User: How can a small protein cover a helical surface rich in leucine and valine while accommodating the charged side chains around it? The target is a sigma-70 family RNA polymerase sigma factor from Streptosporangiaceae.

Target sequence: MNDPSSTLGYEAEKTDVDAIVSDVLASLDDITDLGERYHRLTAEQALYEAVVRRLAELREETVARLNIGDGTGRRAGRMSYEQIAQVIGKSRAAAQQMVERGRARL

Starting binder, 84 residues: MSEEEKEKLAELSREFLLKILKDISKFEKLVKYFRKLQKKIAEGEEGSEEALKKLEKVSKEMIKVMREILKEFKKLEKIEKELS

Model: The binder lays two helices against that surface, combining nonpolar packing with salt bridges. All structures and outcomes here come from computational prediction rather than measurement. Each candidate makes substitutions in the parent, the best binder so far, and is compared with it.

User: Does leucine in place of Glu56 hurt binding?

Model: Yes, predicted binding weakens. On the binder's second helix, Glu56 forms a salt bridge with target Arg37. Leucine still touches that arginine but cannot pair with its charge, which probably explains the loss. The parent stays.

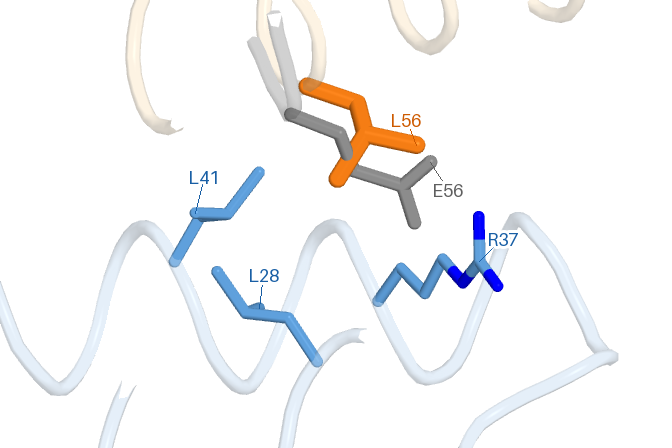
Leucine in place of Glu56 near target Leu28, Arg37 and Leu41, with the old side chain gray, the new one orange and target residues blue. Throughout, dashed lines are the polar contacts of just the one model drawn; the text goes by what most predictions agree on, which may be fewer bonds.

User: How would you characterise leucine in place of Arg35?

Model: Predicted binding is impaired, so Arg35 stays. This first-helix arginine pairs with target Glu49, whereas leucine rests against target Gln45. The new packing seems a poor trade for a salt bridge.

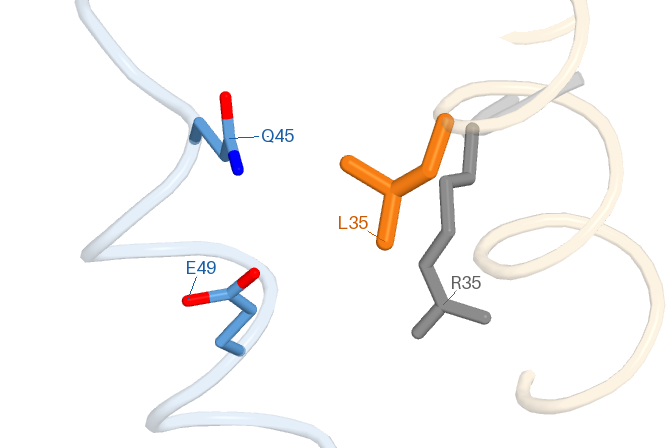
Leucine in place of Arg35, with target Gln45 and Glu49.

User: Could threonine in place of Leu17, with tryptophan in place of Lys74, boost affinity?

Model: No, predicted binding falls sharply, and the pair is dropped. Leu17, on the first helix, packs against target Thr62, Arg65 and Leu66. Lys74, on the second, lies by target Tyr10 and Lys14. The candidate has no reliable bound arrangement, and this result alone cannot assign blame.

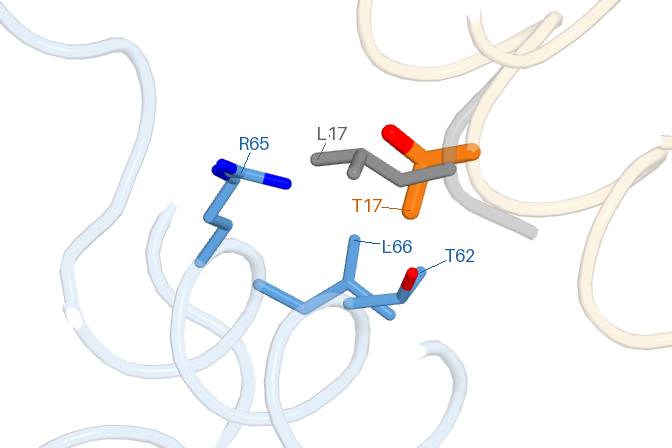
Threonine in place of Leu17, with target Thr62, Arg65 and Leu66.

User: Tryptophan in place of Lys74 by itself: good idea or bad?

Model: Neither. Modelled binding holds steady, and the parent stays. The like-charge encounter with target Lys14 disappears, but tryptophan finds no lasting contact. This points to threonine as the previous candidate's problem, perhaps because it is short and its branching suits helices poorly.

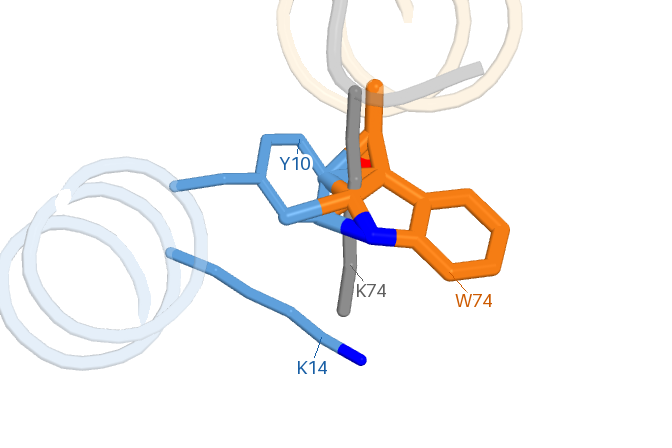
Tryptophan in place of Lys74, with target Tyr10 and Lys14.

User: With lysine in place of Arg14, is the complex more or less stable?

Model: More stable, by prediction. On the first helix, Arg14 hydrogen-bonds to the backbone of target Ala76 and touches target Met79. Lysine gives up that bond but packs against target Leu66, Gly77 and Met79, while binder Glu7 gains contact with target Ala76. The slimmer side chain may fit better beside this target loop. This candidate becomes the parent.

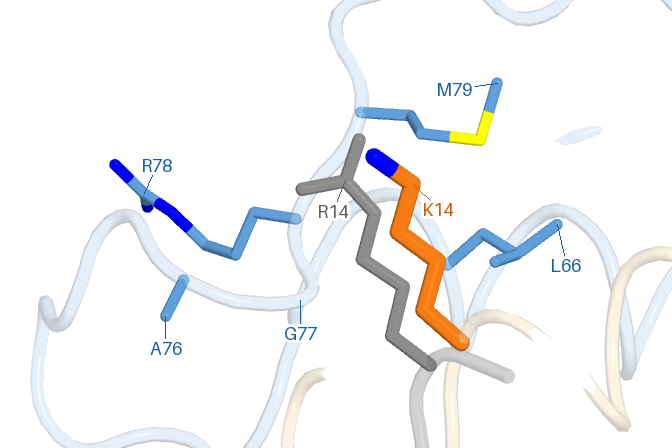
Lysine in place of Arg14, with target Leu66, Ala76, Gly77 and Met79.

User: Does tryptophan in place of Ile24 hurt binding?

Model: Yes, severely in the prediction, with no convincing complex emerging. Ile24 sits midway along the first helix against target Leu55, Leu58 and Arg59. A bulky double ring probably cannot fit there, so isoleucine remains.

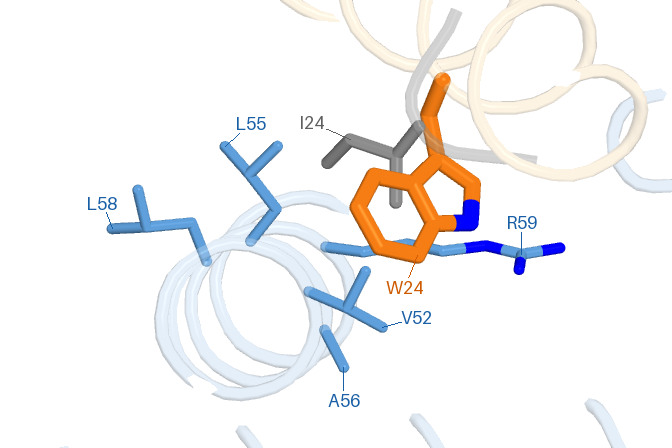
Tryptophan in place of Ile24, with target Leu55, Leu58 and Arg59.

User: What is the outcome of tyrosine in place of Phe73?

Model: Predicted binding is about unchanged. This second-helix ring keeps its contact with target Leu58 and now also touches target Glu11. The added hydroxyl seems tolerated without helping, and the parent stays.

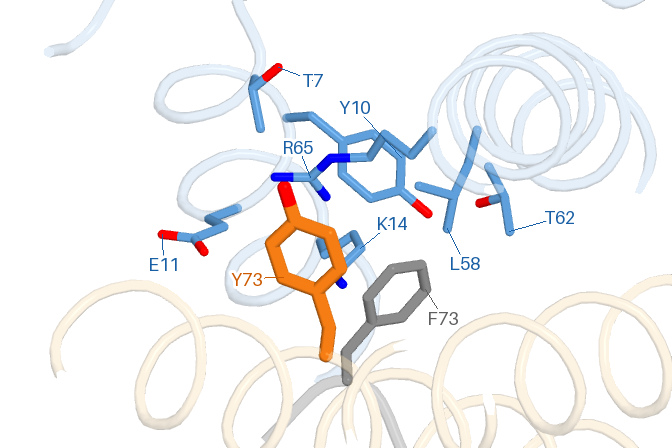
Tyrosine in place of Phe73, with target Glu11 and Leu58.

User: Could glutamine in place of both Glu7 and Arg35 raise affinity?

Model: No, expected binding drops, and neither is kept. Position 7, early in the first helix, loses its hold on target Ala76. Gln35 only grazes target Gln45 and Glu49, without the salt bridge. That echoes the leucine result at 35, although either substitution could contribute here.

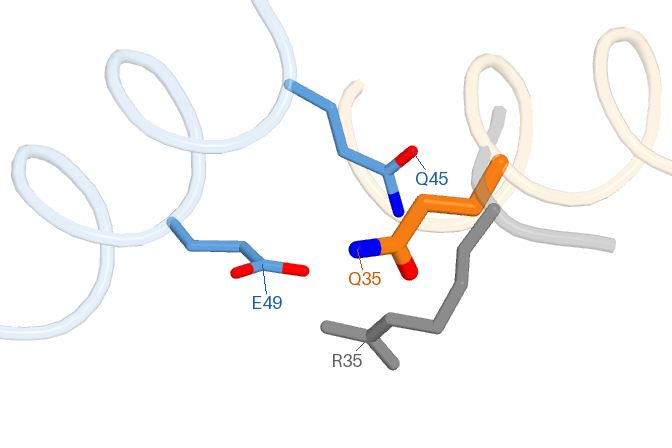
Glutamine in place of Arg35, with target Gln45 and Glu49.

User: Is glutamate in place of Leu18 a good idea?

Model: No, predicted affinity drops steeply, and the binder has no dependable placement. Leu18, on the first helix, nestles against target Leu66, Met79 and Val87. Burying a negative charge among these nonpolar side chains is probably costly. Leucine stays.

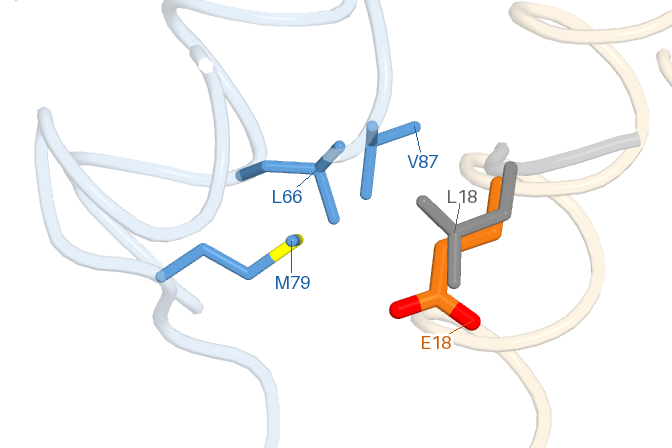
Glutamate in place of Leu18, with target Leu66, Met79 and Val87.

User: Would arginine in place of Ser59 make the complex more or less stable?

Model: More stable, as modelled. From the second helix, serine hydrogen-bonds to target Tyr48. Arginine instead packs along target Leu28 and Leu41, forms a salt bridge with target Glu44, and hydrogen-bonds to the target backbone at Val24 and Ala26. A long stem with a charged tip appears to suit this mixed pocket. This is the new parent.

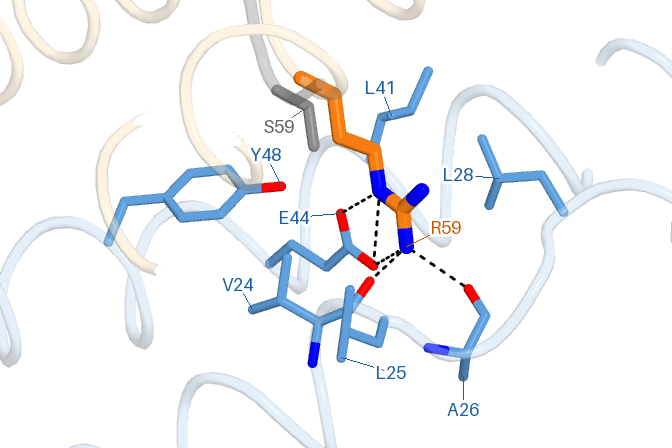
Arginine in place of Ser59, with target Val24, Ala26, Leu28, Leu41, Glu44 and Tyr48.

User: Does arginine in place of Leu17, with glutamine in place of Phe73, hurt binding?

Model: No, it is predicted to help, and both carry forward. Arg17 keeps leucine's contacts with target Thr62, Arg65 and Leu66, despite the like charge of Arg65. Its stem may supply packing that threonine cannot. Gln73 only brushes target Lys14 and Leu58, which phenylalanine packs against along with target Tyr10. Binder Ile20 gains contact with target Leu58. These contacts do not clearly explain the gain, and neither substitution can be credited alone.

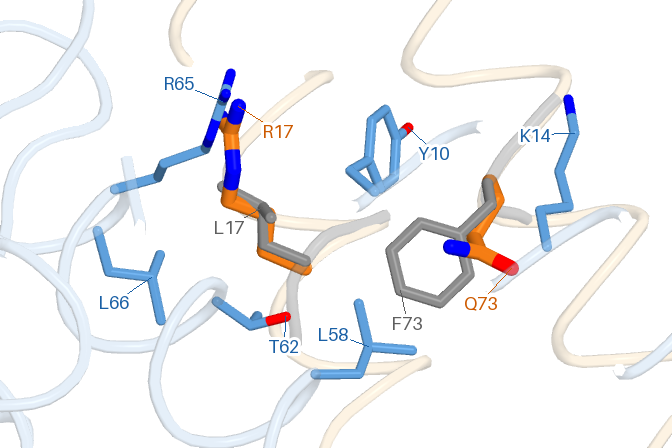
Arginine in place of Leu17 and glutamine in place of Phe73, with target Lys14, Leu58, Thr62, Arg65 and Leu66.

User: How would you describe aspartate in place of Ser25, with glutamine in place of Glu49?

Model: Computed binding is essentially unchanged, so neither is adopted. On the first helix, Asp25 turns a faint contact with target Arg59 into a salt bridge. On the second, Gln49 loses glutamate's contact with target Leu34. The effects may cancel, or both may be small.

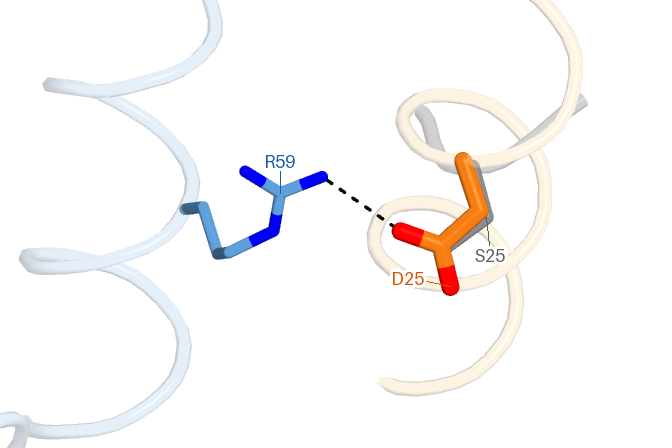
Aspartate in place of Ser25, with target Arg59.

User: Could leucine in place of Lys74 strengthen binding?

Model: No, it is expected to stay level. In this parent, neither side chain makes lasting contact with the target. As with tryptophan, a nonpolar group seems to gain nothing here, and lysine remains.

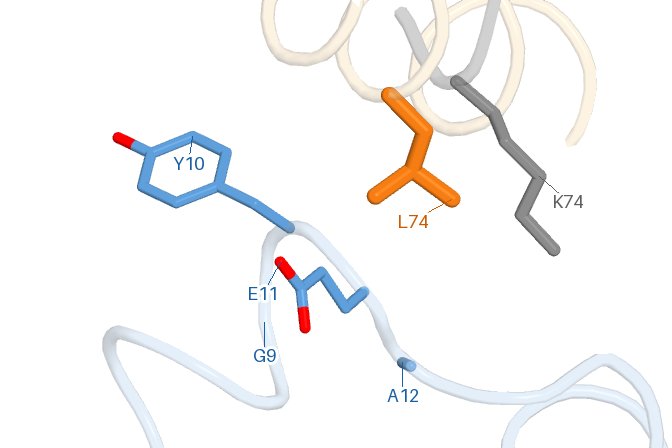
Leucine in place of Lys74, with target Gly9, Tyr10, Glu11 and Ala12.

User: Alanine in place of the binder's Arg59: good or bad for binding?

Model: Bad, as predicted affinity falls. Alanine only skims target Val21, Leu25 and Leu41, giving up the salt bridge to target Glu44, the backbone hydrogen bond and the extended packing. Like serine, it seems too short to span the pocket. Arginine stays.

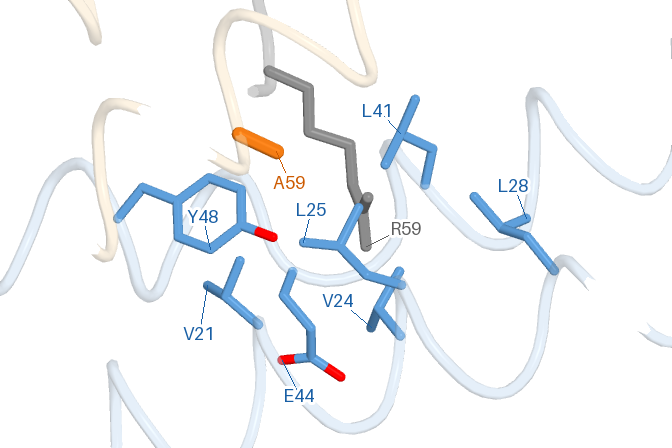
Alanine in place of binder Arg59, with target Val21, Val24, Leu25, Leu41 and Glu44.

User: With isoleucine in place of Lys6 and glutamate in place of Lys60, how stable is the complex?

Model: About equally stable in the prediction, so the parent stays. Near the start of the first helix, Ile6 keeps lysine's contact with target Arg74 without the like charge. Position 60, on the second helix, has no lasting target contact either way. Any relief of repulsion brings no net gain in this pair.

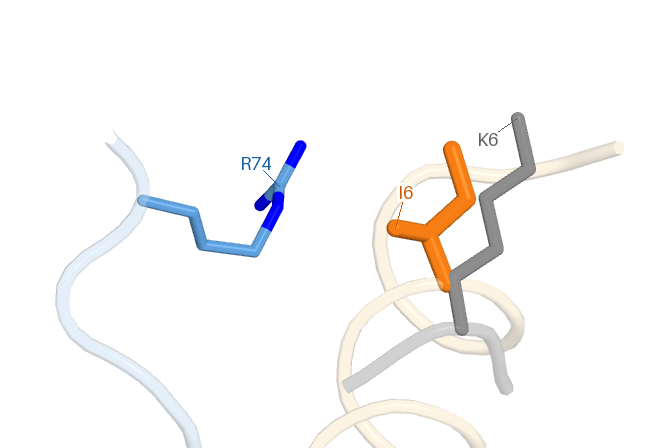
Isoleucine in place of Lys6, with target Arg74.

User: Does isoleucine in place of Gly47 hurt binding?

Model: No, modelled binding is much the same. Glycine, in the loop joining the binder's helices, makes no steady target contact, while isoleucine reaches target Tyr38. Binder Leu52 meanwhile loses touch with target Arg37, so gains and losses may balance. Glycine is retained.

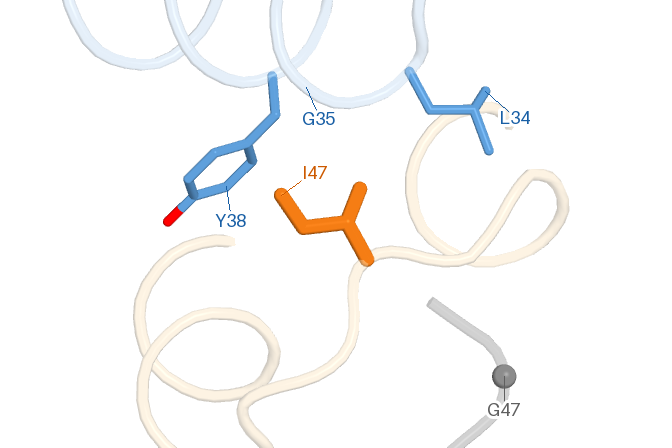
Isoleucine in place of Gly47, with target Leu34, Gly35 and Tyr38 and the old binder overlaid on the new pose.

User: Which design is best overall, and what does this target want?

Model: The best carries lysine in place of Arg14, arginine in place of both Leu17 and Ser59, and glutamine in place of Phe73. It is predicted to bind far better than the starting design, with a confidently modelled interface.

Final sequence: MSEEEKEKLAELSKEFRLKILKDISKFEKLVKYFRKLQKKIAEGEEGSEEALKKLEKVRKEMIKVMREILKEQKKLEKIEKELS

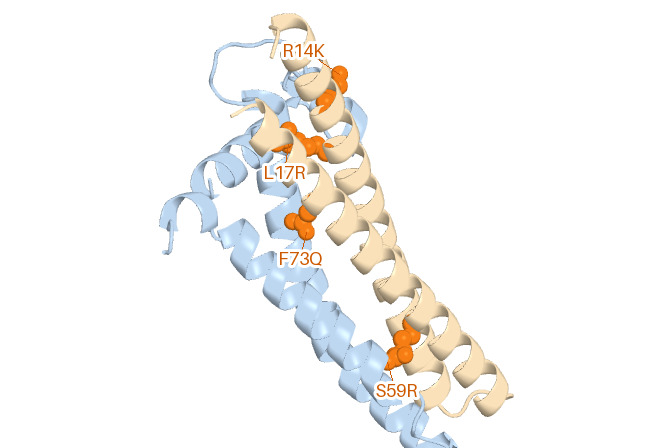
The final complex, with the target pale blue, the binder pale orange and side chains that differ from the start as orange spheres.

The predictions favor a fitted nonpolar core: binder Leu18 against target Met79 and Val87, and binder Ile24 against target Leu55 and Leu58. Binder Leu21, Phe27, Phe34, Leu52 and Met66 extend that packing, though their individual importance is untested.

Around the core, they favor long, charged side chains: binder Lys14 beside the target loop, Arg59 reaching target Glu44, Arg35 paired with target Glu49, and Glu56 paired with target Arg37. Position 17 appears to need enough length to pack, while 73 can do without a ring, at least alongside Arg17.

Added nonpolar bulk at binder positions 47 and 74 brings no predicted benefit. The predictions argue against negative charge at 18, a large ring at 24, short side chains at 59 and probably 17, and giving up the salt bridges at 35 and 56.